The target is ketosteroid isomerase from Acidobacteriota.

Target sequence: MTEQISADKISRAVRAYFLAIRAMDADAFANTFAEDGTTCDPMGTPSIAGRDGIREFLSSICKNFKSVGLTEESIFVAGNGAAVKWTGKGTSANGKEVRFEGIDVFEVNQDGKIQNVWAYWNPAEMIAQL

Starting nanobody sequence: EVQLVESGGGLVKPGGSLRLSCAASGRTFSRYAMAWFRQAPGKEREFVSAIDWDGSTEYADSVKGRFTISRDNAKNSLYLQMNSLRAEDTAVYYCAASAWTLLGRDADLFAYWGQGTLVTVSS

Predicted starting complex, target first:
């Protein structure tokens, strides 16, 4: 009897998360999470719980950009989660281009929904490019 | 959707005091960086003060020592206590919010804005 979620299911959840951000689709983004899912983004700030708050979070970020997205460069699956090195790029509302990077850590539940995210990156380094 | 509504503006004499309030909607007020900006007639909007989620504050040099920003996360409210008011403080004051930590004073860093409240300092 396996108690663990499959690596394929974890990888699909992680890729859906990044795809939703590239699409700048806050509804799709929130739906990649469990209903009671949480994100701490960046680490050091209060976490956000629940799909409504998570939807609001991506929506607010997207207002700063004409386009923005993260690319999952490496996905390391273990247990019920993954660590992901990503790179980001965006074009701000006034046309400036930014590049940034970070690592996100994910926990994925048995339904293949993201239960927790811990995002390791420094938004100040991105904002300094604007 | 986050909505911000300012109140507390009005007419006050030089040297007087006024307290502005901003009521915020939304699920994540305690996570936002919050700020006050102002715009005088014929001028560009300028930074006044900001407060981050952890209570860290910044002030424009022109208001330091006279204005105090504060927040009440239980009431989803932001405040600006304005003392020793001067004629040059006359402006429409705007409440603003950002999902980022407080990273700078540029208005473009703030995603949500209220409609403003007028403060007139006149004898």

All structures and binding outcomes described here are computed predictions rather than laboratory measurements.

## R31T/Y32F

The first variant makes two CDR1 edits, R31T/Y32F (numbering is sequential along each chain). In the starting design, binder R31 hydrogen-bonds to target T45 and the backbone of D41 while lying against T45, P46 and I48. Binder Y32 hydrogen-bonds to target E56.

In this variant, predicted recognition of the target is poorer than in the starting design, which remains the current lead. T31 only grazes target P46 and I48, F32 has no lasting contact, and CDR3 loses its contacts with target F57 and N64. The missing hydrogen bonds probably matter, but the effects of the two edits cannot be separated.

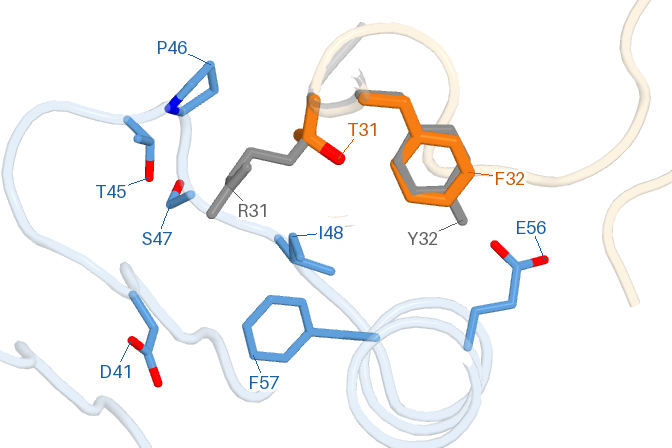
R31T/Y32F is shown near target D41, T45, P46, I48 and E56, with old side chains gray, new ones orange and target residues blue. Each close-up shows one of several predicted models, with close polar atoms joined by dashes; the text follows the consensus of the predictions, so the two can differ.

## Y32L/L109G

Y32L/L109G replaces the tyrosine that bonds to target E56 and a CDR3 leucine that rests on target I127.

Predicted binding deteriorates, and both edits are dropped. L32 makes no stable contact, G109 only brushes target N64, and binder W100 loses its hydrogen bond to N64. Losing the tyrosine hydroxyl, the leucine's nonpolar surface or both could be responsible.

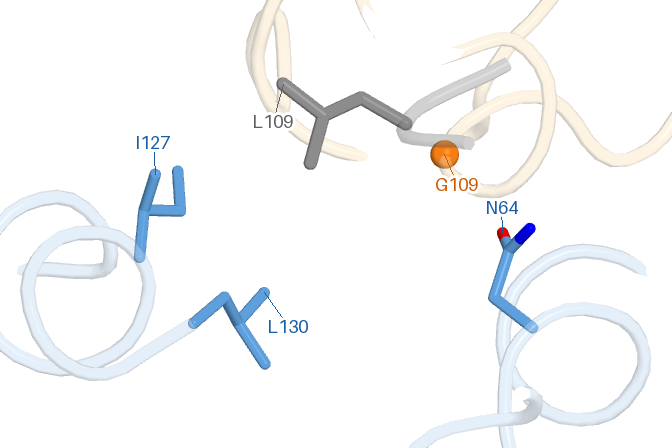
L109G is shown with target N64, I127 and L130.

## L103I

L103I moves the branch point of a CDR3 side chain that touches target P123, A124 and I127.

Versus the current lead, this variant is predicted to be about an equally good binder, and it is not adopted. I103 has no consistent contact with the target, which suggests that the leucine's contacts contribute little.

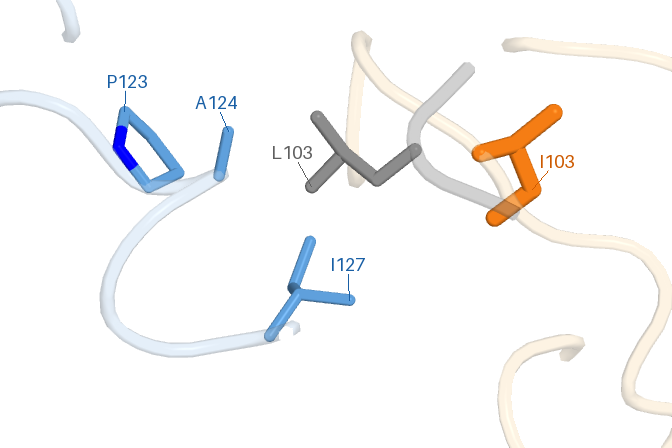
L103I is shown with target P123, A124 and I127.

## W53Y

W53Y changes a CDR2 residue that lies against G44, T45 and P46 in a target loop.

Modelled recognition is roughly equal to that of the current lead, so W53 stays. Y53 still covers T45 and P46 and adds a hydrogen bond to the G44 backbone. That bond may make up for the smaller ring.

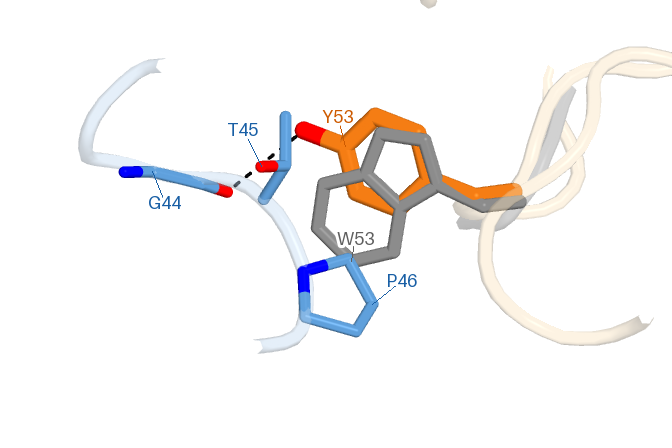
W53Y is shown with target G44, T45 and P46.

## A111S

A111S adds a hydroxyl to a CDR3 alanine that sits against S60 and K63 on a target helix.

Predicted binding improves, and this variant becomes the current lead. S111 keeps both contacts and hydrogen-bonds to target N64 and the S60 backbone. Serine probably suits the site because it reaches polar partners while adding very little bulk.

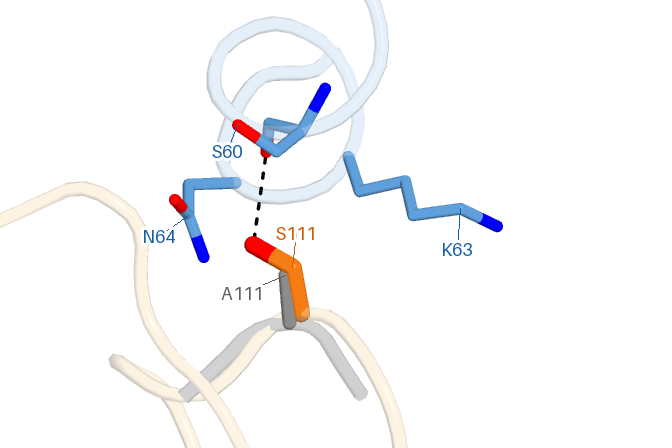
A111S is shown with target S60, K63 and N64.

## S111K

S111K puts a long, positively charged side chain in place of the serine that contacts target S60, K63 and N64.

Versus the current lead, this variant is predicted to be a far weaker binder, and S111 is retained. No reliable bound arrangement emerges, so there are no new contacts to interpret. Lysine may crowd the helix and repel target K63.

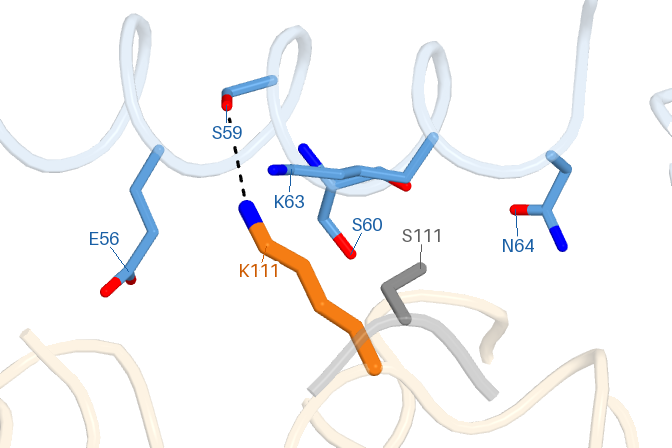
S111K is shown with target E56, S59, S60, K63 and N64.

## R27K/E58D

R27K/E58D makes two edits that preserve charge. Binder R27, in CDR1, touches target D52 and G53, forms a salt bridge with D52 and has a backbone hydrogen bond to E56. Binder E58, in CDR2, has no persistent target contact.

In this variant, predicted recognition is improved over the current lead, and both edits are carried forward alongside A111S. K27 keeps the arginine's contacts except for the salt bridge, while D58 also stays out of the interface. These contacts do not explain the gain, and neither edit can be credited alone.

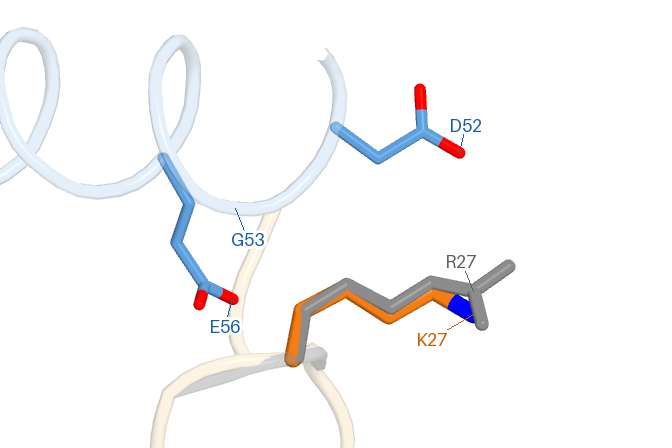
R27K is shown with target D52, G53 and E56.

## L109F

L109F places an aromatic ring where the binder's leucine meets target I127.

Computed binding deteriorates, so L109 stays. F109 reaches both I127 and L130 on the target, but binder L102 loses touch with target A124. The larger, stiffer side chain may shift the rest of CDR3, costing more than its added contact provides.

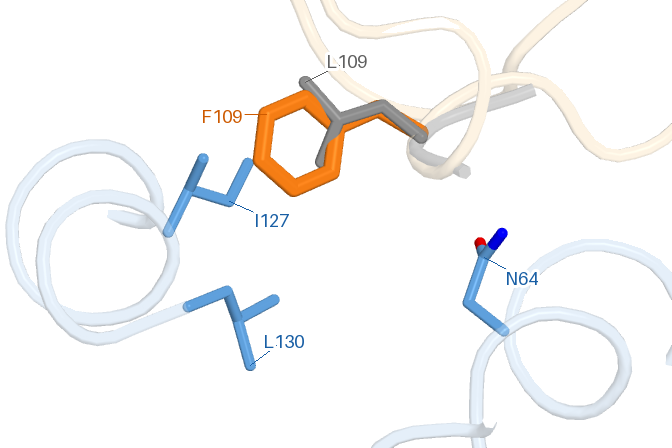
L109F is shown with target N64, I127 and L130.

## S111L

S111L introduces a branched, nonpolar side chain. In the current lead, S111 sits against target S60 and K63 and bonds to the S60 backbone, though its bond to N64 no longer appears.

Versus that lead, this variant is expected to be a much weaker binder and is set aside. The prediction gives no dependable placement on the target. Because uncharged leucine also fares badly, as lysine does, bulk and loss of the hydroxyl are likelier causes than charge alone.

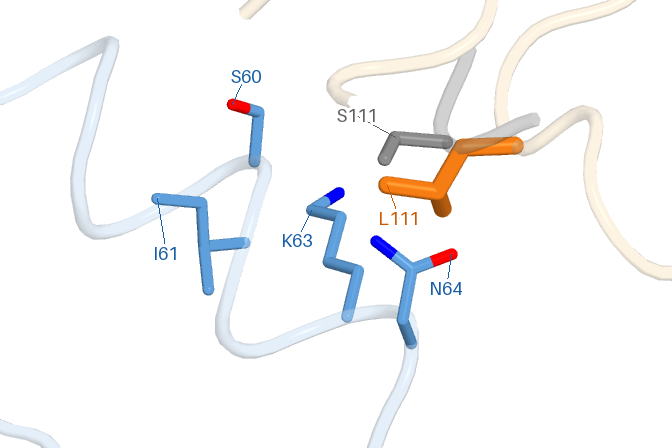
S111L is shown with target S60, I61, K63 and N64.

## R31L

R31L replaces the arginine that bonds to target T45 and the D41 backbone and lies along T45, P46 and I48.

Predicted recognition is far poorer than in the current lead, which keeps R31. L31 touches only target P46. Elsewhere, binder T28 loses target I48, and binder W100 loses target N64 and F65. Arginine's long reach and polar tip probably anchor CDR1 to the target loop and help seat the wider interface.

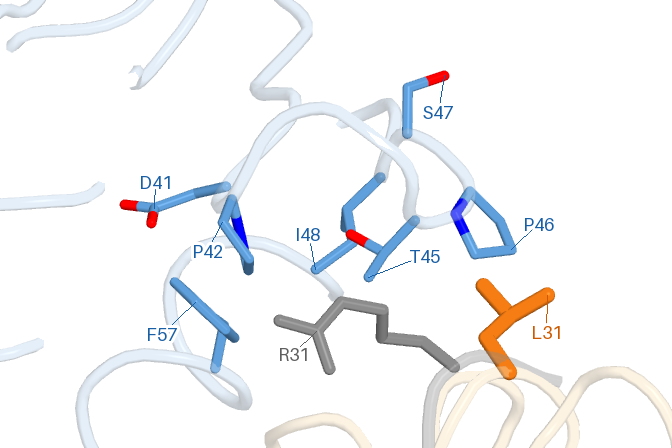
R31L is shown with target D41, T45, P46, I48 and F57.

## A99I

A99I enlarges a CDR3 alanine that touches target F57.

Modelled binding remains comparable, and the edit is not kept. I99 contacts target F57 and I61, but binder T101, L102 and S111 lose their packing against target T45, A124 and S60, respectively. The local gain and the losses along the loop may cancel out.

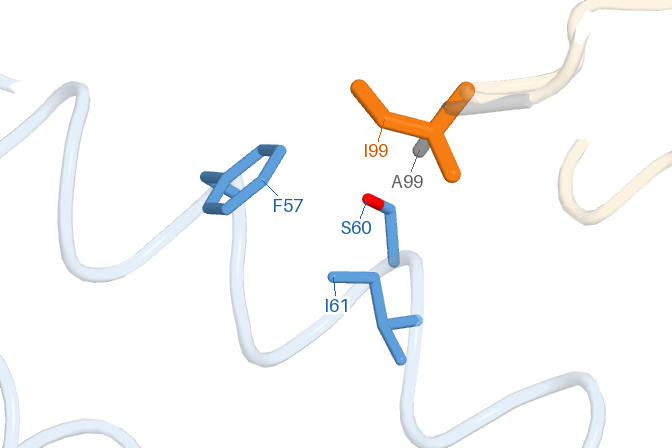
A99I is shown with target F57, S60 and I61.

## G104L

G104L adds a side chain at a CDR3 position that has no regular contact with the target.

Versus the current lead, this variant is predicted to be the stronger binder, and it takes over as lead. L104 only skims target I127. Binder R31 trades packing against target T45 for F57, and binder D108 loses its backbone hydrogen bond to target N64. The contacts offer no clear explanation, though replacing a flexible glycine might steady the loop.

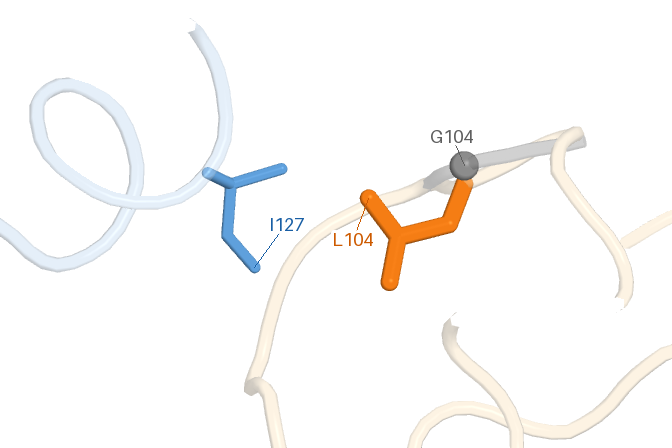
G104L is shown with target I127.

## W100M/S111M

W100M/S111M puts methionine at two CDR3 positions. Binder W100 nestles among target I61, F65, W121, P123, M126 and I127 and hydrogen-bonds to N64. Binder S111 touches target S60 and K63 and bonds to the S60 backbone.

In this variant, computed recognition is far poorer than in the current lead, and neither edit is kept. M100 touches only target N64, I127 and L130, M111 meets K63 and N64 without a hydrogen bond, and binder L109 loses target I127. Methionine probably cannot fill the hydrophobic pocket as the broad indole ring does. However, other large residues at 111 are very damaging alone, so the share due to W100M is unknown.

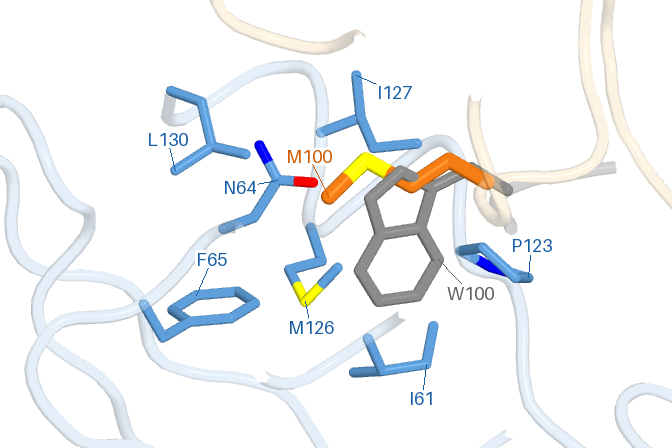
W100M is shown with target I61, N64, F65, P123, M126, I127 and L130.

## Y112R

Y112R puts a positive charge in place of a CDR3 tyrosine that leans on target S60 and K63.

Predicted binding deteriorates, so Y112 stays. R112 forms a salt bridge with target E56 and a hydrogen bond to S59, but it lies against the like-charged K63. Binder K27 also loses its contacts with target D52, G53 and E56. Repulsion and the disturbance to CDR1 probably outweigh the new bonds.

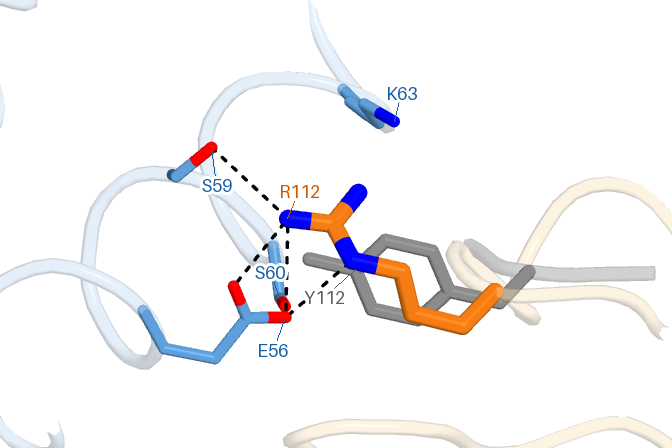
Y112R is shown with target E56, S59, S60 and K63.

## R31I

R31I replaces an arginine that, in the current lead, bonds to the backbone of target D41 and rests against I48 and F57.

Versus that lead, this variant is predicted to be a far weaker binder and is discarded. I31 touches target P46 and I48 but makes no bond to D41. In CDR3, L104 gains packing against target I127 while L109 loses it. As with leucine at 31, nonpolar contact seems unable to replace arginine's reach and hydrogen bonding.

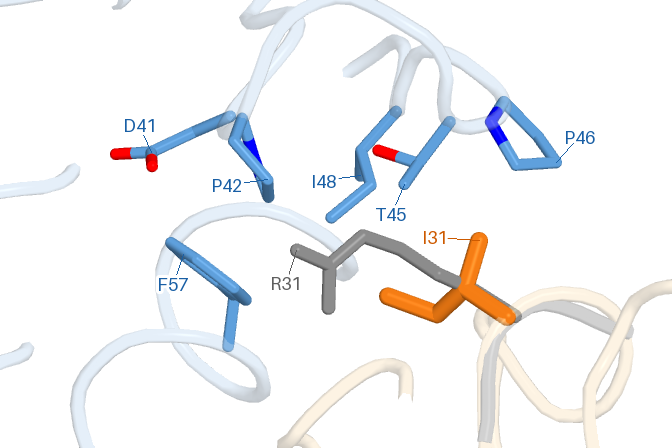
R31I is shown with target D41, T45, P46, I48 and F57.

## The resulting design

The best design overall carries R27K/E58D/G104L/A111S. It is predicted to bind far better than the starting nanobody, and its interface is modelled with confidence.

Final sequence: EVQLVESGGGLVKPGGSLRLSCAASGKTFSRYAMAWFRQAPGKEREFVSAIDWDGSTDYADSVKGRFTISRDNAKNSLYLQMNSLRAEDTAVYYCAASAWTLLLRDADLFSYWGQGTLVTVSS

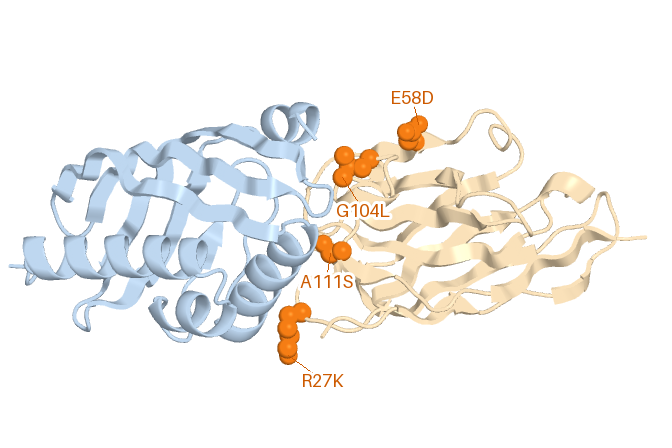
The whole final complex is shown with the target pale blue, the binder pale orange and the side chains that differ from the start as orange spheres.

## What the predictions favor

In CDR1, the predictions favor arginine at 31, long enough to hydrogen-bond to the backbone of target D41. Binder T28 and Y32, together with a backbone bond from K27, supply polar partners for target E56, although none of these positions is tested alone.

In CDR3, the favored design places the large aromatic W100 in the hydrophobic pocket around target I61, F65 and W121, with L109 beside target I127 and L130. Against the target helix at S60 and K63, the predictions prefer a small hydrogen-bonding serine at 111 and tyrosine over arginine at 112. They also favor leucine over glycine at 104, and K27 and D58 as a pair, for reasons the contacts leave open. Binder positions 53, 99 and 103 tolerate the replacements tried without a clear gain.

The predictions argue against shorter nonpolar residues at binder position 31, bulky ones at 111, phenylalanine at 109 and positive charge next to target K63. They give little reason to pursue an added contact when it comes at the expense of others across the interface.